The target is a bacterial DUF4440 domain-containing protein.

Target sequence (residues written without a prefix): MEPELILEPGLASLLDELRTLEDLYHAAFPDATLADFDRLVAPGFWETGATGRRYSRVFARQVLAQRPGRPDPGTWQTDQHHLQRVSEDVWLLTYRLRQPGRVTRRMTLWRREAGRWQAVYHQGTVVAG

Starting antibody Fv (heavy chain H:, light chain L:, each numbered sequentially): VH: QVQLQESGPGLVKPSQTLSLTCSFSGFSLNSFFLFLGWIRQPSGKGLEWLAYINKNNRKLYNPSLKSRLTISKDTSKNQVSLKITSVTAADTAVYFCARLDIEKGLYWGQGTLVTVSS VL: DIQMTQSTSSLSASVGDRVTITCRASQRITKKLAWYQQKPGKAVKLLIYYANKLESGVPSRFSGSGSGTDYTLTISSLQQEDFATYFCQQPSISSSTFGQGTKLEIK

Predicted complex (target, then binder):
Amino acid sequence: MEPELILEPGLASLLDELRTLEDLYHAAFPDATLADFDRLVAPGFWETGATGRRYSRVFARQVLAQRPGRPDPGTWQTDQHHLQRVSEDVWLLTYRLRQPGRVTRRMTLWRREAGRWQAVYHQGTVVAG
Amino acid sequence: QVQLQESGPGLVKPSQTLSLTCSFSGFSLNSFFLFLGWIRQPSGKGLEWLAYINKNNRKLYNPSLKSRLTISKDTSKNQVSLKITSVTAADTAVYFCARLDIEKGLYWGQGTLVTVSS
Amino acid sequence: DIQMTQSTSSLSASVGDRVTITCRASQRITKKLAWYQQKPGKAVKLLIYYANKLESGVPSRFSGSGSGTDYTLTISSLQQEDFATYFCQQPSISSSTFGQGTKLEIK
């Protein structure tokens, strides 16, 4: 039985903000994206790719730097967003990402520190199907 | 130097579409954290946010007005535009173009008055 | 969503006075708060961001303070050019979070 995830009242605005920040991982940023990454991603950040490989912050930055110009933002689609407060300044964002040729479930831990949101950890999981 | 310059019709008849354009200079829309958008202020009243757009075409609208709003940009001309359909007297306001850094705040244009009248 | 309240709609003061303008958030906002100055016919100007950080080019007589839900803008020695309307805001991409404004008038 799959969970029924209902967004708590009053969180729509925060969800929109964190979804906007999340776009870093799903749209290529042909120019200036390294500055966006450096501003958005915590120093201790790491991630697990959708097939289980682990990537350091340095490697994730290099992967972003090597992507060519990004086409239409509508190429990738997300839905089933849920937002859960983990602590006062830490939030868990989860969603489904539909890409050409695969579907994944994603999570990102977002932490607000000194007035800034920073991603602490990201994980993808392939949806078998 | 950052500059935002609004251009609008001045006078619009009820039920028509209001079109606004903002030309910007002194910065590029080159950061994911920067949004361009529109805020309005009816005479003697508070500020009301309308819409934002970023470099990746992420668009955000005030929910109470969403069905009537369309924001777009033309990056080759450094312009952002807003359309408001089916206007009424309640849409009479000064309309400001604004740049938002989501971690800092707003930089504003001088505003342009739009009056909705028969 | 977070509502910002400025309970004082206008204040009268004289040049040289110390003036304090207050803003209350409906819930804790962790100092993500900006202050703006509005004069008729002029662009609205950012004064303070992150509750207490002074924007470049803004005179040092302006300062901000506060935490949690209660925030203040202080002008330490009022100048002729400081008569204006002041708004607080929690910056957000998806909501209307401006205070109602406080008009500062010459006495």

All structures and effects on binding described here are computed, not measured.

## Trial 1: H:F33->A

H:F33->A leaves predicted affinity about the same. The phenylalanine, in CDR-H1, rests against L21, R39 and L40 of the target, whereas alanine only grazes L21 and R39. A new hydrogen bond from H:S31 to R39 may offset the lost packing. The starting design remains the template, the running best on which each trial is built.

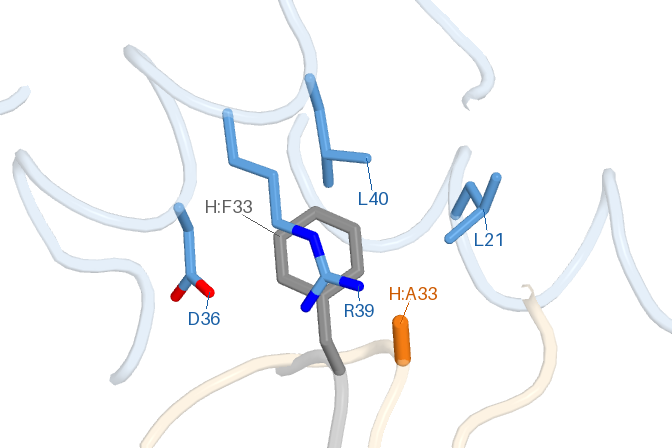
H:F33->A, with the old side chain in gray, the new one in orange, and target residues L21, D36, R39 and L40 in blue. Here and below, any dashes link polar atoms that lie close in one sampled model; only those that persist from model to model count as bonds in the text.

## Trial 2: H:D101->E and L:S94->D

With H:D101->E and L:S94->D, computed binding goes down sharply. In the template, H:D101 forms a salt bridge with R39 and L:S94 lies against D16. The variant cannot be placed reliably on the target, so its contacts are unknown. Repulsion between L:D94 and D16 is plausible but unproven. Neither mutation is kept.

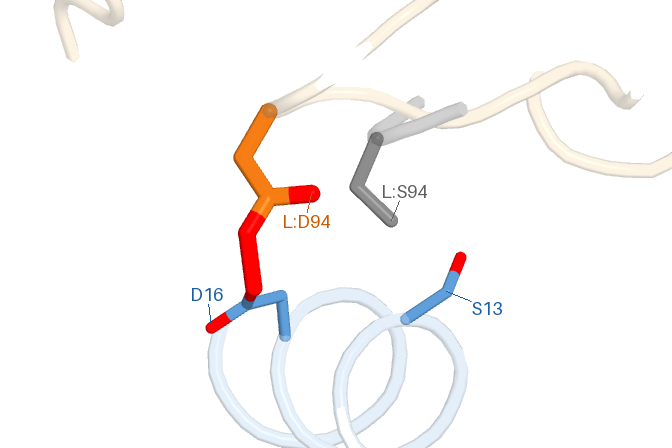
L:S94->D beside target residues S13 and D16.

## Trial 3: H:F32->L and L:T30->D

The combination of H:F32->L and L:T30->D is favored by the calculation. Leucine keeps the contacts with D23 and D36, exchanges F29 for L24, and adds a backbone hydrogen bond to D36. In CDR-L1, the threonine's hydrogen bond to R112 gives way to a salt bridge between L:D30 and R85. Either a better aliphatic fit or the charge pairing could be responsible. Both mutations enter the template.

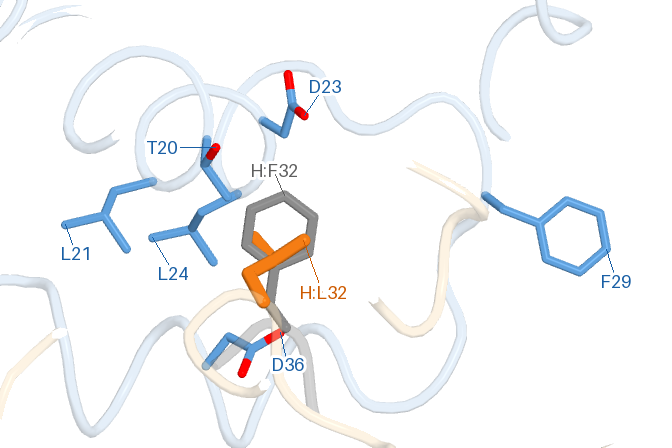
H:F32->L among target residues D23, L24, F29 and D36.

## Trial 4: H:F33->L and L:L33->V

Predicted affinity is much higher with H:F33->L and L:L33->V. The contacts do not explain why: H:L33 sits against R39 as the phenylalanine does, and neither L:L33 nor L:V33 has a lasting contact with the target. An effect on loop shape is possible, from either chain. The pair is carried forward.

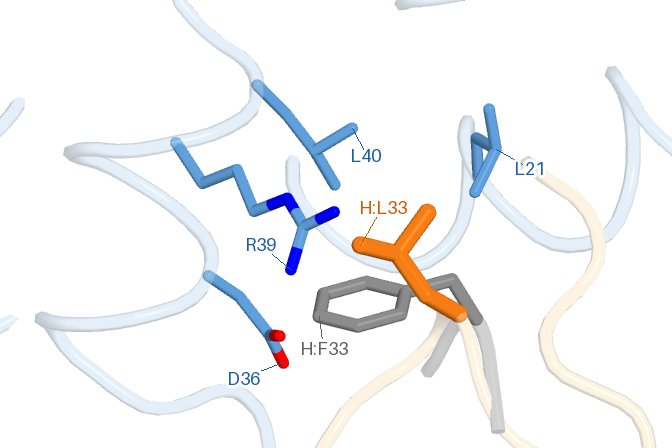
H:F33->L near target residues L21, R39 and L40.

## Trial 5: H:K55->R and L:D30->S

Together, H:K55->R and L:D30->S are expected to reduce affinity greatly. Arginine preserves the lysine's hydrogen bond to the D31 backbone but not its salt bridge with D36. Serine gives up the salt bridges that L:D30 now makes with R85 and R112, and H:I102 loses contact with L21. Removing the acid from a basic patch is a likely cost, though it is not tested alone. The template stands.

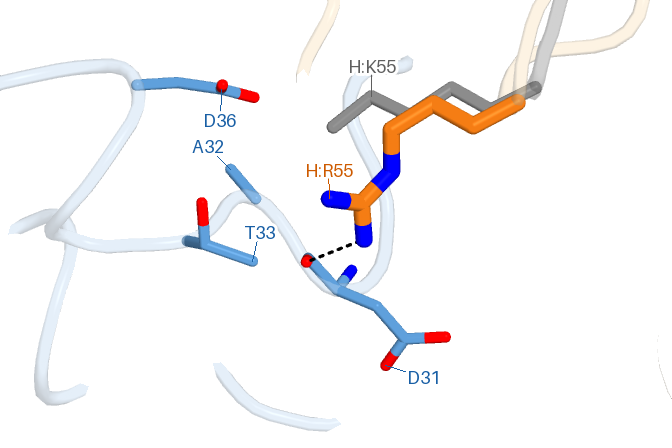
H:K55->R with target residues D31, A32, T33 and D36.

## Trial 6: H:N56->W and H:R58->N

The CDR-H2 mutations H:N56->W and H:R58->N are strongly disfavored. In the template, H:N56 touches F29, while H:R58 hydrogen-bonds to T20 and pairs with D23. No dependable model of the new complex emerges, so crowding by tryptophan and loss of the arginine's contacts are only possible explanations. Both mutations are dropped.

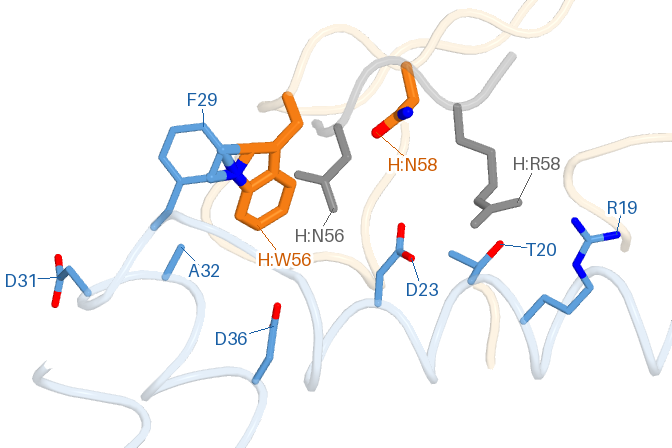
H:N56->W and H:R58->N near target residues R19, T20, D23 and F29.

## Trial 7: H:R58->T

On its own, H:R58->T is predicted to be very harmful. The short, neutral threonine only brushes T20 and L24, losing the T20 hydrogen bond and the D23 salt bridge. The binder shifts: H:L32 leaves L24 and D36, and H:F35 leaves T20, although H:D101 gains a salt bridge with R39. Arginine's reach and charge appear to hold the binder in position, despite the nearby positive charge of R19. The template keeps H:R58.

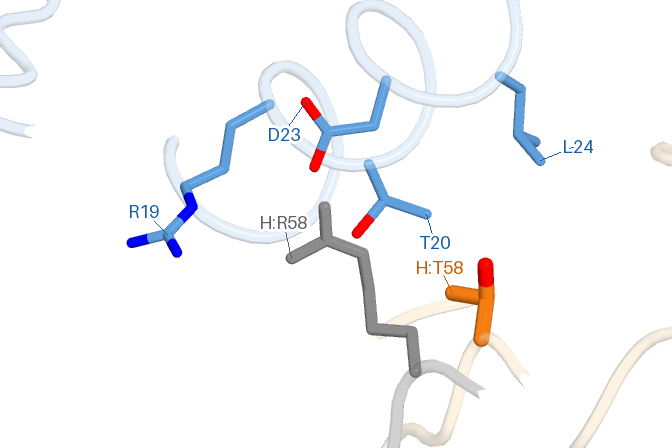
H:R58->T beside target residues R19, T20, D23 and L24.

## Trial 8: H:N54->R and L:S94->N

H:N54->R with L:S94->N gives much lower predicted affinity. Where H:N54 scarcely reaches T20, arginine bonds to its backbone and pairs with D23, and L:N94 retains the serine's interactions with D16. However, H:K55 loses its bonds to D31 and D36, and H:E103 loses its hydrogen bond to the W117 backbone. Another arginine beside H:R58 may unsettle the surrounding interface, but the mutations cannot be judged separately. Neither is adopted.

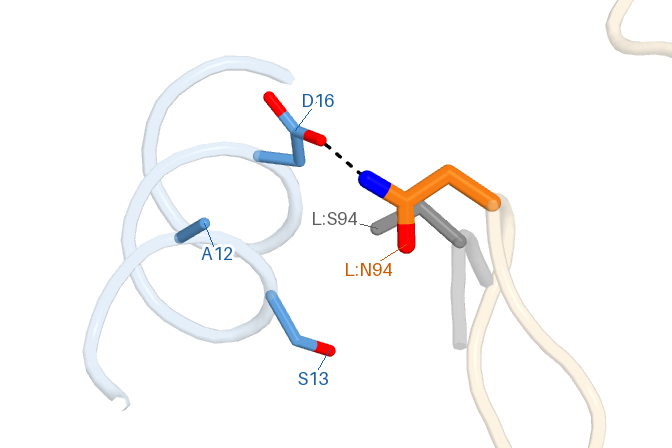
L:S94->N with target residues A12, S13 and D16.

## Trial 9: H:L60->F

Computed binding goes up with H:L60->F. Leucine hardly reaches D16, while phenylalanine lies against it. The larger, flat side chain probably fills a gap beside this target helix. H:F60 joins the template.

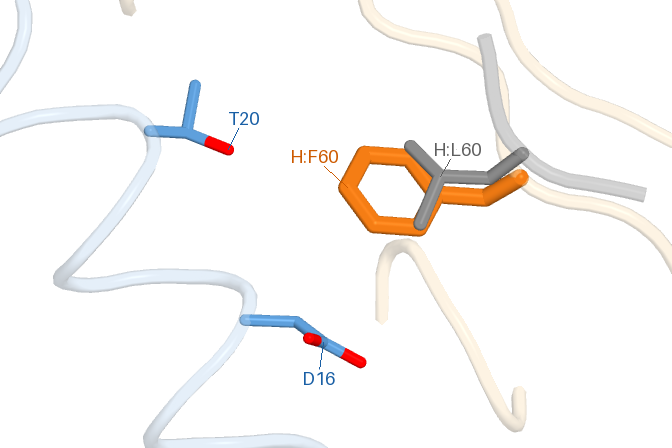
H:L60->F near target residues D16 and T20.

## Trial 10: H:F60->I

H:F60->I is expected to reduce affinity. The ring's contact with D16 disappears, and isoleucine makes no stable contact in its place. Like leucine, it seems too short, which suggests that this position needs reach more than hydrophobicity alone. Phenylalanine stays.

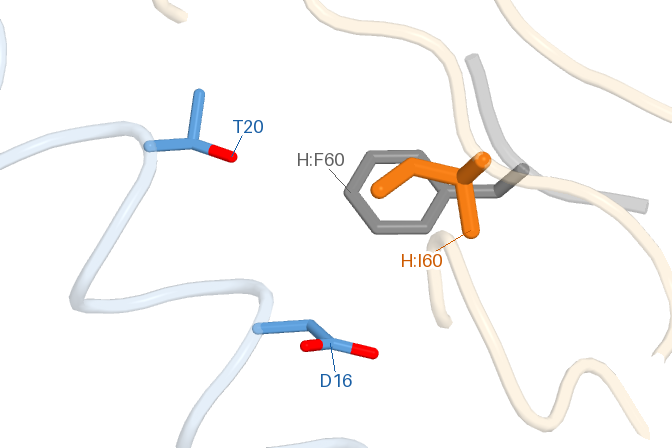
H:F60->I near target residues D16 and T20.

## Trial 11: H:K55->Q

H:K55->Q is predicted to be harmless, with no clear gain. The salt bridge with D36 is lost, but glutamine settles against F29 and H:N56 gains a hydrogen bond to D23. The lysine's charge therefore looks replaceable, at least when other contacts compensate. The template retains H:K55.

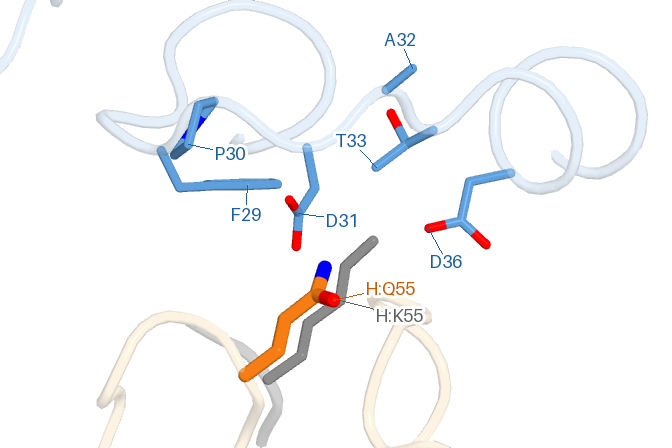
H:K55->Q among target residues F29, D31 and D36.

## Trial 12: H:K55->R and L:K32->Y

Pairing H:K55->R with L:K32->Y sends computed binding far down. Arginine trades the D36 salt bridge for contact with F29. Tyrosine lies against R112 and replaces the salt bridge to E17 with a hydrogen bond. H:L32 also loses L21 and L40, and L:K53 loses its bond to the A114 backbone. Since H:Q55 makes a similar trade without penalty, suspicion falls on the lost E17 charge pair, though the arginine's bulk may also matter. The template is unchanged.

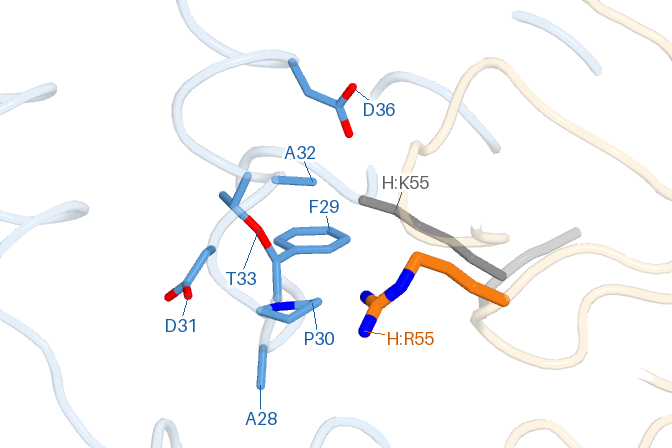
H:K55->R among target residues F29, P30, D31 and D36.

## Trial 13: H:I102->H and L:S95->Y

The calculation disfavors H:I102->H combined with L:S95->Y. In CDR-H3, isoleucine spans E17 and L21; histidine stays against E17 and hydrogen-bonds to it, but lets go of L21. Tyrosine loses the serine's hydrogen bond to S13. Elsewhere, H:L32 parts from L21 and L40, and L:I93 from D16. Poorer hydrophobic packing and the missing S13 bond could each contribute. The pair is set aside.

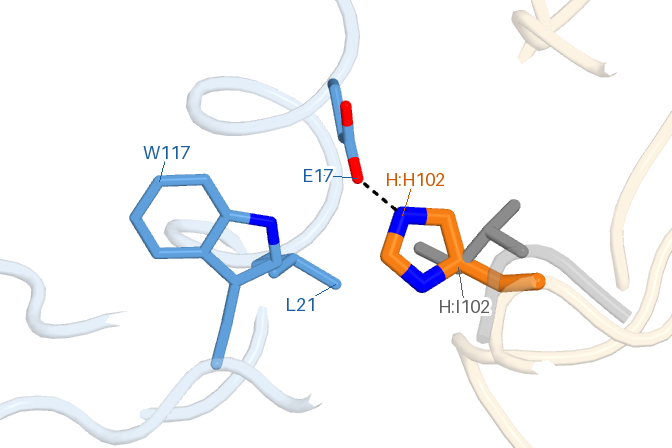
H:I102->H with target residues E17, L21 and W117.

## Trial 14: H:R58->N and L:I93->R

Predicted affinity is far lower with H:R58->N and L:I93->R. Asparagine only skims D23. The new light-chain arginine gives up the isoleucine's contact with E17 and instead bonds to T20 and pairs with D23. The binder shifts, taking H:L32 off L21, D36 and L40 and bringing H:E103 near the like-charged E17. An arginine arriving from CDR-L3 apparently cannot stand in for H:R58. Neither mutation is retained.

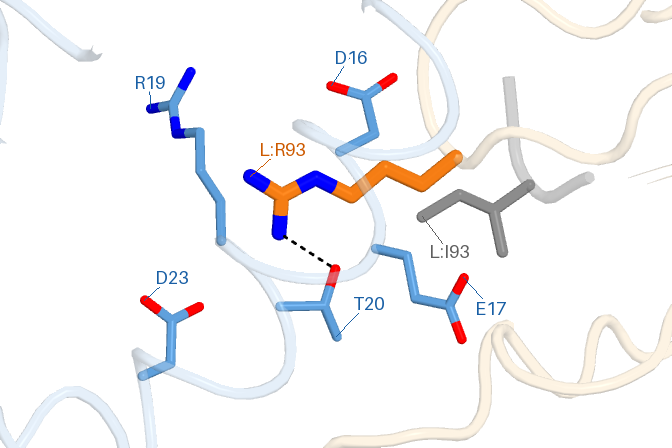
L:I93->R beside target residues D16, E17, R19, T20 and D23.

## Trial 15: H:L32->M and H:I102->S

H:L32->M plus H:I102->S is predicted to be harmful. Methionine reproduces the leucine's contacts except that with L40. Serine loses the isoleucine's packing on L21 and makes only glancing contact with E17. That larger loss makes serine the likelier cause, although neither mutation is isolated. The template stays as it is.

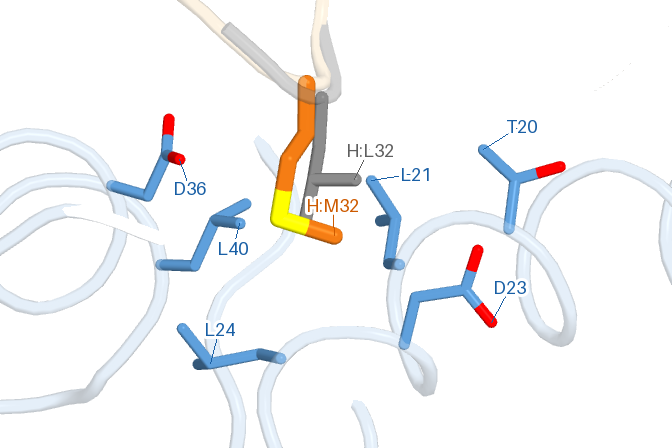
H:L32->M among target residues L21, D23, L24, D36 and L40.

## Final design and target preferences

The best design is the template from trial 9, which carries H:F32->L, H:F33->L, H:L60->F, L:T30->D and L:L33->V. Its predicted affinity is much higher than that of the starting design.

Final sequence: VH: QVQLQESGPGLVKPSQTLSLTCSFSGFSLNSLLLFLGWIRQPSGKGLEWLAYINKNNRKFYNPSLKSRLTISKDTSKNQVSLKITSVTAADTAVYFCARLDIEKGLYWGQGTLVTVSS VL: DIQMTQSTSSLSASVGDRVTITCRASQRIDKKVAWYQQKPGKAVKLLIYYANKLESGVPSRFSGSGSGTDYTLTISSLQQEDFATYFCQQPSISSSTFGQGTKLEIK

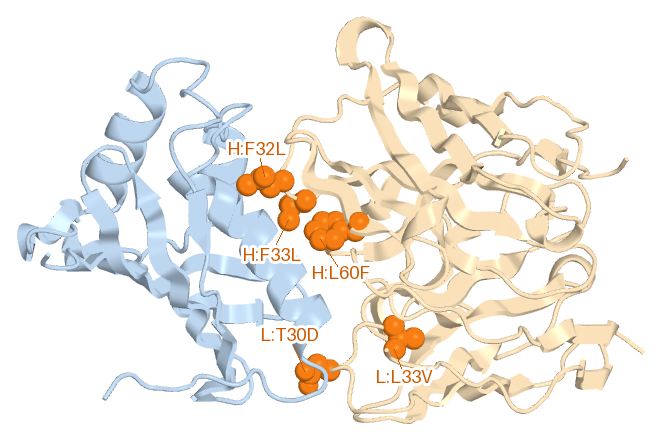
The final complex, with the target in pale blue, the binder in pale orange, and side chains that differ from the start as orange spheres.

The predictions favor aliphatic side chains over the target's hydrophobic patch: H:L32 against L21, L24 and L40, H:L33 against R39 and L40, and H:I102 against E17 and L21. A ring appears unnecessary at H:33, whereas at H:60 phenylalanine reaches D16 and is preferred to leucine or isoleucine.

Around this patch, the favored designs match the target's charges. The clearest case is H:R58 at T20 and D23. An acid at L:30 facing R85 and R112, and a lysine at L:32 facing E17, are supported only by paired mutations. H:55 accepts either lysine or glutamine. The small polar residues L:S92, L:S94 and L:S95 supply modelled hydrogen bonds to S13 and D16.

The calculations argue against shortening H:R58 or moving its charge to L:93. With less certainty, because each comes with another mutation, they also disfavor polar residues at H:102, arginine at H:54 or H:55, an acid at L:94 beside D16, and large aromatics at H:56 or L:95.